The target is ribosomal RNA small subunit methyltransferase D from Chromatiales, possibly a single domain of it.

Target sequence: MPSTPKGRSPARGEQVRIIGGEWRSRRLRFPPARDLRPTPDRVRETLFNWLGQDLAGWRVLDLFAGSGVLGIEALSRGAAWVGFVERSARVARSLEENLARLDAPAERFTIWAMNARHWWSSPPQRFEGPIDLVFLDPPFRQPELLQEALDALAEAPWLAEDARVFVEGGAPESLRLPERFVVSRETRAGESRSLLLDRAG

Starting binder sequence: NILIAIVEELIAEVQRRIREVKEKKIREDEERVRRAERAGRATARFRYRARLIEFDPEELEFFERATELLQALKRLRSRLKALL

All structures and binding outcomes here are computed predictions, not measurements.

## Round 1

Would swapping the current lead, the starting binder, for the R19H+K22D variant improve binding?

Prediction: No, a setback. Binder K22 hydrogen-bonds to the backbone of target H118, W119 and S122 and touches M114. The short, acidic D22 gives these up and bonds to the backbone of target Q125. Binder H19 keeps the bond to target S122 and adds one to the P123 backbone, so losing lysine is the likelier cause, though neither change is tested alone.

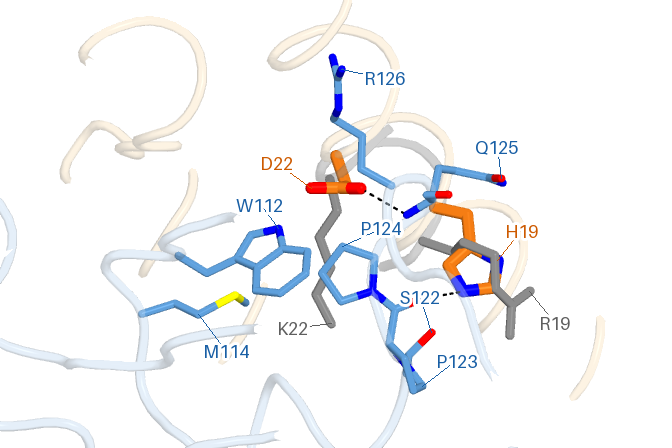
Binder changes K22D and R19H near target M114 and S122 to R126, with old side chains gray, new ones orange and target residues blue. In every panel, a dashed line is a polar contact in that particular model; the description keeps to bonds found in a majority of the models.

## Round 2

Should the R51A+F63L variant be considered a downgrade from the current lead?

Prediction: Yes, a downgrade. Alanine keeps binder position 51's main-chain pairing with target I111 but loses arginine's hydrogen bonds to T110 and the backbone of A106 and F109. Binder L63 still meets target H118 but no longer reaches M114. Either loss could contribute.

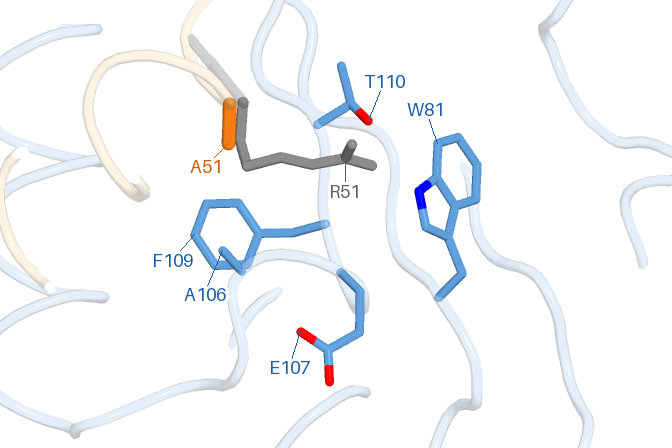
Binder change R51A beside target A106, F109 and T110.

## Round 3

Would F63Y tighten or loosen the grip on the target?

Prediction: Loosen it. Binder Y63 rests against target M114 and H118 just as phenylalanine does, but neighboring binder E64 loses its close fit against H118. The added hydroxyl may disturb this patch, although the contacts offer only a partial explanation.

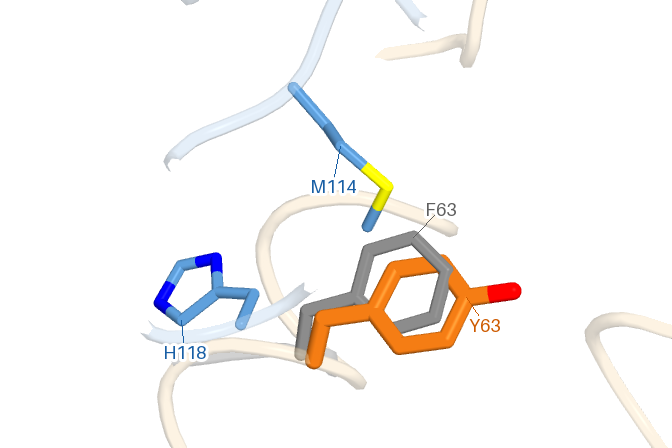
Binder change F63Y beside target M114 and H118.

## Round 4

Is the K22L+R49W variant a stronger or weaker binder than the current lead?

Prediction: Much weaker. Binder L22 preserves contact with target M114 and P124, but has no amino group to bond to the backbone of H118, W119 and S122. Binder position 49 goes from grazing target E96 to bonding with it through the main chain. As in round 1, suspicion falls on the missing lysine, without clearing the partner change.

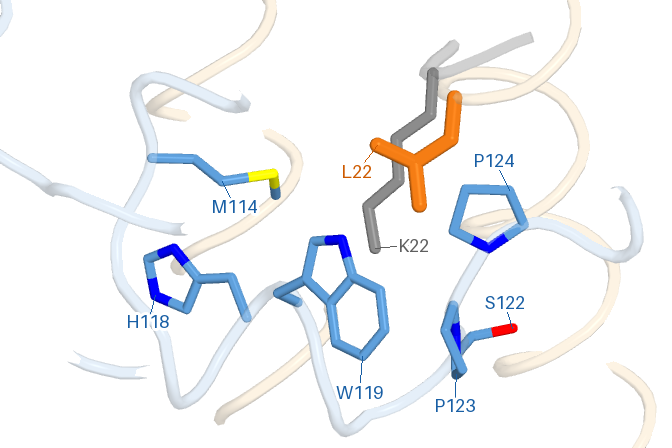
Binder change K22L among target M114, H118, W119, S122 and P124.

## Round 5

Is L52W+T67Q bad news for binding?

Prediction: Yes, binding suffers badly. In the current lead, binder L52 nestles among target A92, R93, E96 and I111, while binder T67 touches target H118. The variant cannot be placed reliably on the target, so its contacts are unknown. Tryptophan may be too bulky for leucine's niche, but glutamine could also play a part.

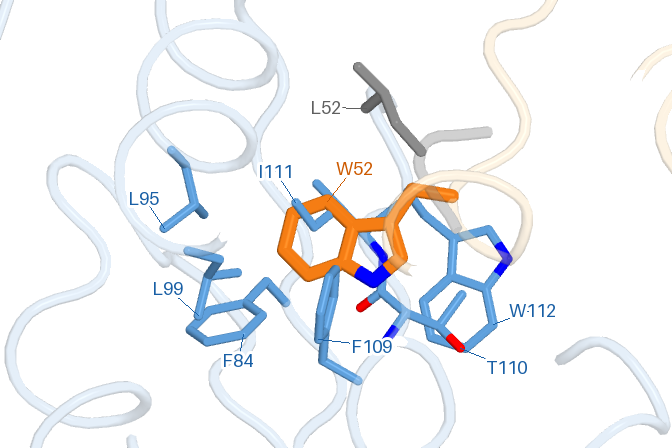
Binder change L52W, overlaid on the earlier design's pose, near target L95, L99, F109 and I111.

## Round 6

Would the Q15Y+L60P variant be preferred over the current lead for engaging the target?

Prediction: No, the current lead is expected to bind far better. Binder Q15 hydrogen-bonds with target S121 and S122, whereas binder L60 only brushes target A113. No dependable bound arrangement emerges for the variant. Proline may disrupt the binder's third helix, though its effect cannot be separated from tyrosine's.

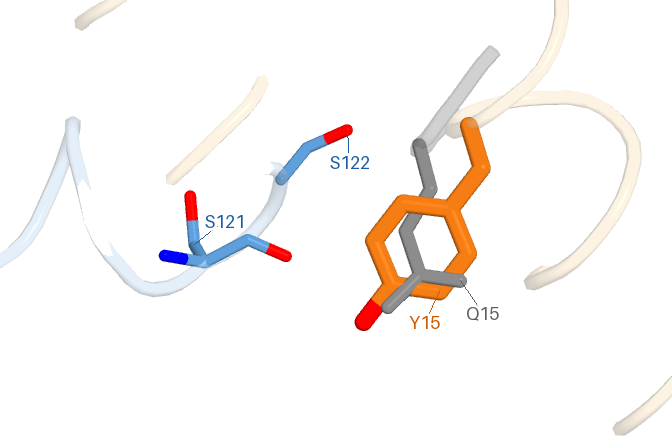
Binder change Q15Y, overlaid on the earlier design's pose, beside target S121 and S122.

## Round 7

Would replacing the current lead with the R51I variant improve binding?

Prediction: No, a step back. Binder I51, at the end of the second helix, still lies against target A106 and F109 and pairs with the I111 backbone, but arginine's side-chain hydrogen bonds disappear. Nonpolar contact alone seems insufficient here.

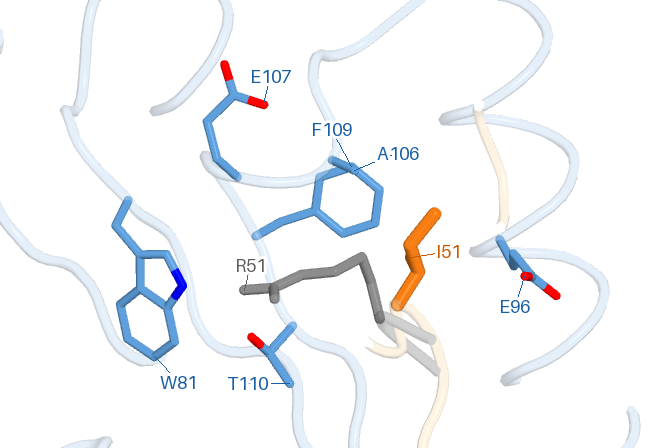
Binder change R51I near target A106, F109 and T110.

## Round 8

Does the E23H+I53Q variant count as a downgrade from the current lead?

Prediction: Yes, a large one. Binder E23 bonds to the backbone of target Q125 and touches R126. Binder loop residue I53 pairs its backbone with target I111 and A113 while leaning on W112. The variant has no trustworthy placement. Polar glutamine may suit that aromatic neighbor poorly, but either change could be responsible.

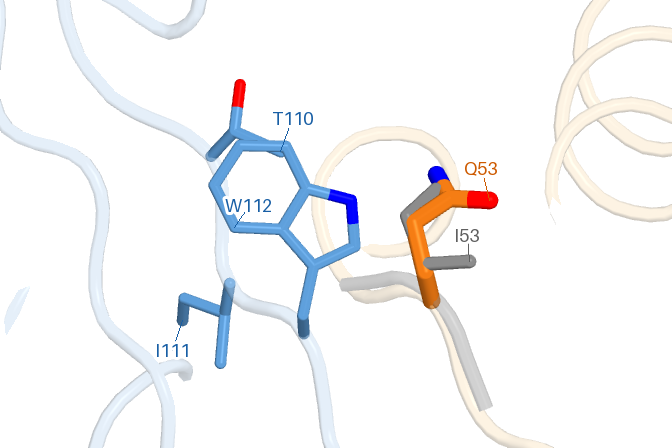
Binder change I53Q beside target T110, I111 and W112.

## Round 9

Would Q15T tighten or loosen the binder's hold?

Prediction: Neither, likely. Binder T15 loses glutamine's bond to the backbone of target S121 but keeps its own main-chain bond to S122. Binder R19 gains bonds with target S122 and P123, which may compensate. The starting binder remains the current lead.

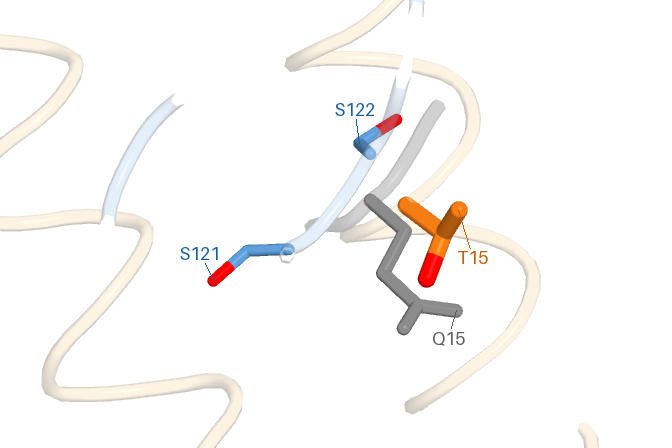
Binder change Q15T next to target S121 and S122.

## Round 10

Does the R47Y+E54L variant bind more strongly or more weakly than the current lead?

Prediction: More weakly. Binder E54 forms a salt bridge with target R93, whereas uncharged L54 merely skims A89, R93 and A113. Binder position 47 makes no lasting target contact in either form, so the lost charge pair is the more plausible cause.

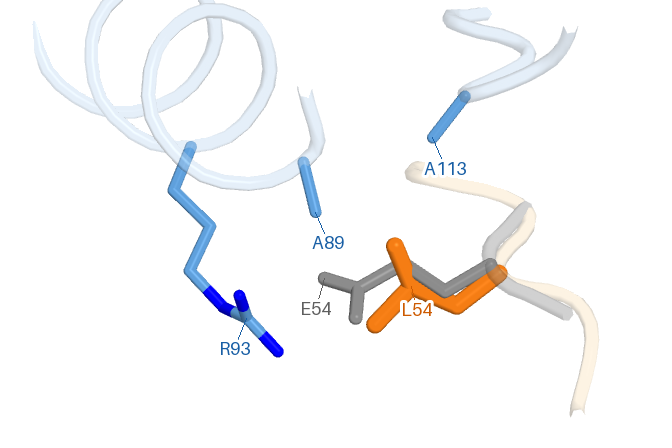
Binder change E54L near target A89, R93 and A113.

## Round 11

Does F46V+R51K spell trouble for binding?

Prediction: No, good news: modelled binding rises. Binder K51 keeps contact with target A106 and F109, the bond to the F109 backbone and the pairing with I111, while dropping the bonds to A106 and T110. Binder position 46 has no persistent target contact before or after. The contacts do not explain the gain, and neither change can claim it alone. Both carry forward in the current lead.

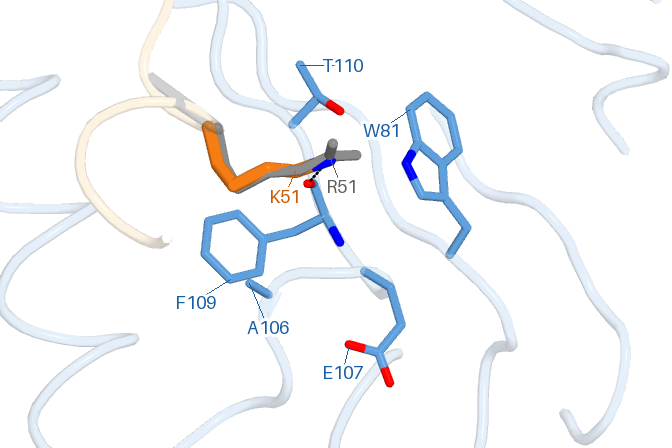
Binder change R51K beside target A106, F109 and T110.

## Round 12

Would the I18T+E23D variant be a better choice than the current lead for engaging the target?

Prediction: No; neither is expected to bind better. Binder T18 touches target S122 as isoleucine does. In the current lead, binder E23 makes a salt bridge and a backbone bond to target R126, and the shorter D23 loses both. Binder I26 and R27 gain contact with that arginine, perhaps offsetting the loss. Neither change is kept.

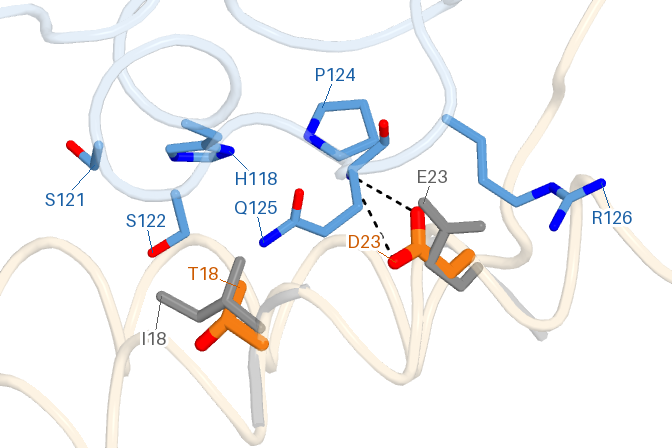
Binder changes E23D and I18T near target S122, P124, Q125 and R126.

## Round 13

Would trading the current lead for the L52V variant improve binding?

Prediction: No, it is a lateral move. Binder V52 retains target E96 and I111 but falls short of A92 and R93, while binder I26 picks up target R126. The niche appears to tolerate a smaller aliphatic side chain. Leucine stays.

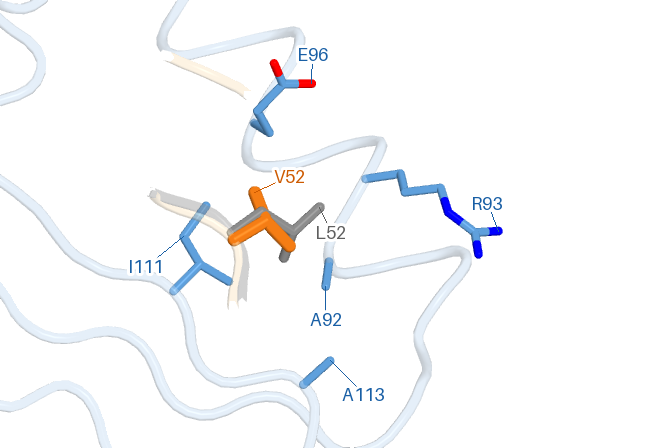
Binder change L52V among target A92, R93, E96 and I111.

## Round 14

Should the K51W variant be regarded as a downgrade from the current lead?

Prediction: Yes, a steep downgrade. Binder W51 still touches target A106 and pairs with I111, but loses both its contact and its hydrogen bond with F109. Together with the alanine and isoleucine variants, this suggests that the site favors a flexible, positively charged side chain.

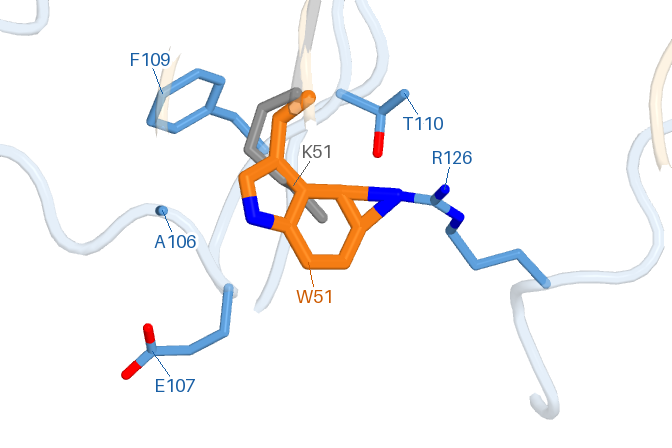
Binder change K51W near target A106, F109 and T110.

## Round 15

Would Y48R tighten or loosen the grip on the target?

Prediction: Tighten it. Binder R48, in the second helix, gives up tyrosine's contacts with target E96, L99 and A104, keeps A100, A106 and F109, and forms a salt bridge with D103. Binder K51 also gains contact with target T110. Arginine's long stem probably covers enough nonpolar surface while its tip reaches a complementary charge. The change joins the current lead.

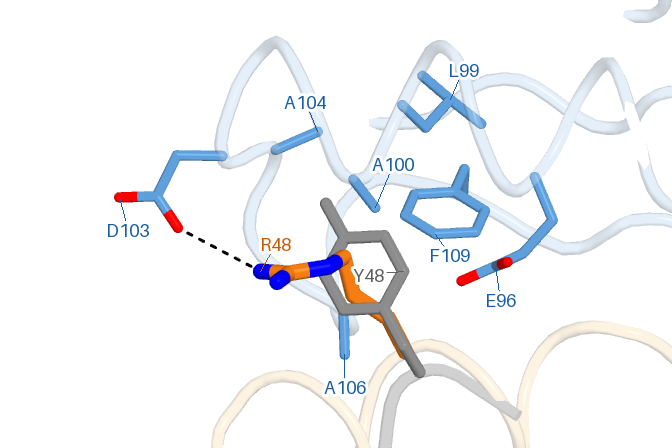
Binder change Y48R among target A100, D103, A106 and F109.

## Round 16

Is the Q15E variant a stronger or weaker binder than the current lead?

Prediction: Neither, about on par. Binder E15 keeps its contacts with target S122 but cannot donate glutamine's hydrogen bond to the S121 backbone. As with threonine, that bond looks dispensable. Glutamine stays.

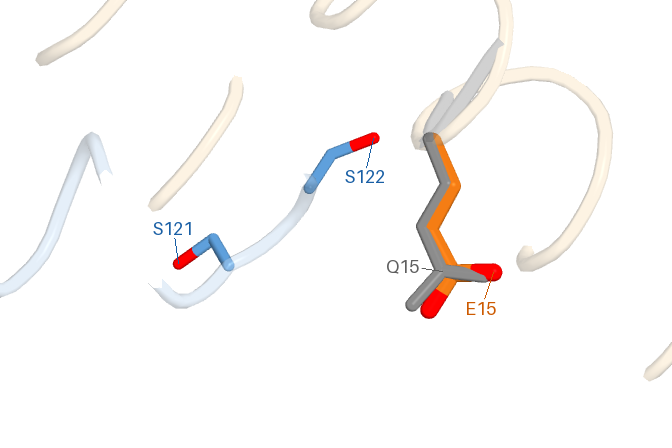
Binder change Q15E beside target S121 and S122.

## Round 17

Is R48M+F63D bad news for binding?

Prediction: Yes, binding suffers greatly. The variant's position on the target is too uncertain to show new contacts. Methionine cannot reproduce binder R48's salt bridge with target D103, and aspartate replaces binder F63's ring with a charge beside target M114 and H118. Both are plausible liabilities.

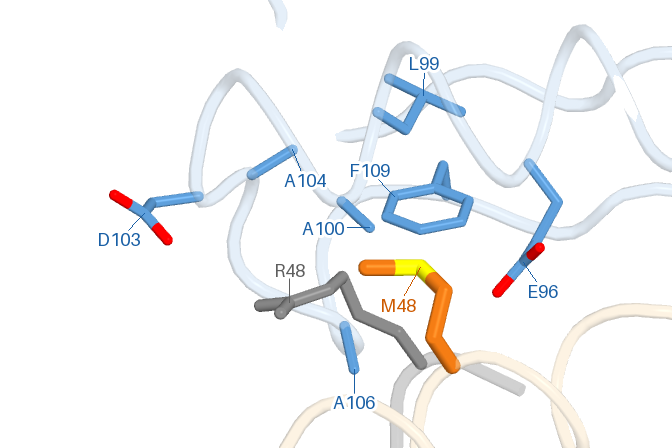
Binder change R48M near target A100, D103, A106 and F109.

## Round 18

Would the T67V variant be preferred over the current lead for engaging the target?

Prediction: No; computed binding is about equal. Binder V67, similar in shape to threonine, still meets target H118, although binder L70 slips away from target S121. The hydroxyl appears unnecessary, and the change is not kept.

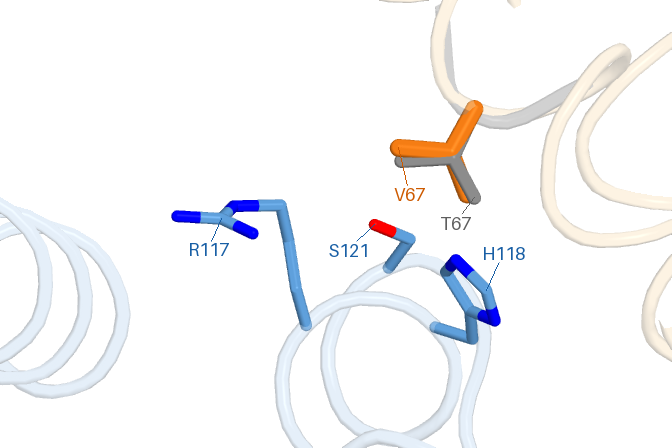
Binder change T67V near target R117, H118 and S121.

## What the target wants

The best design carries F46V+R51K+Y48R and is predicted to bind far better than the start, with a confidently modelled interface.

Final binder sequence: NILIAIVEELIAEVQRRIREVKEKKIREDEERVRRAERAGRATARVRRRAKLIEFDPEELEFFERATELLQALKRLRSRLKALL

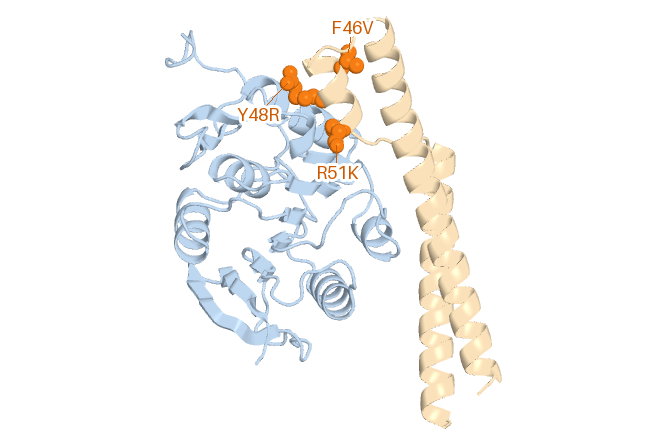
The whole final complex, with the target pale blue, the binder pale orange and side chains that differ from the start as orange spheres.

The predictions favor long, positively charged side chains in the binder's second helix: arginine at 48 to reach target D103, and lysine at 51, tested only alongside V46, against target A106, F109 and T110. In the following loop, they favor a modest aliphatic residue at 52, isoleucine at 53 beside target W112, and glutamate at 54 opposite target R93. Binder K22 appears to anchor the first helix to the target backbone around H118 to S122, while binder F63 suits target M114 and H118. The evidence for binder positions 22, 53 and 54 comes only from paired changes.

Binder positions 15, 18, 23 and 67 tolerate conservative replacements in the models. The predictions argue against nonpolar residues at 51, especially tryptophan, and against tyrosine at 63. Less directly, they discourage removing the charge at 22, 48 or 54, adding bulk at 52, making 53 polar, or putting proline in the third helix.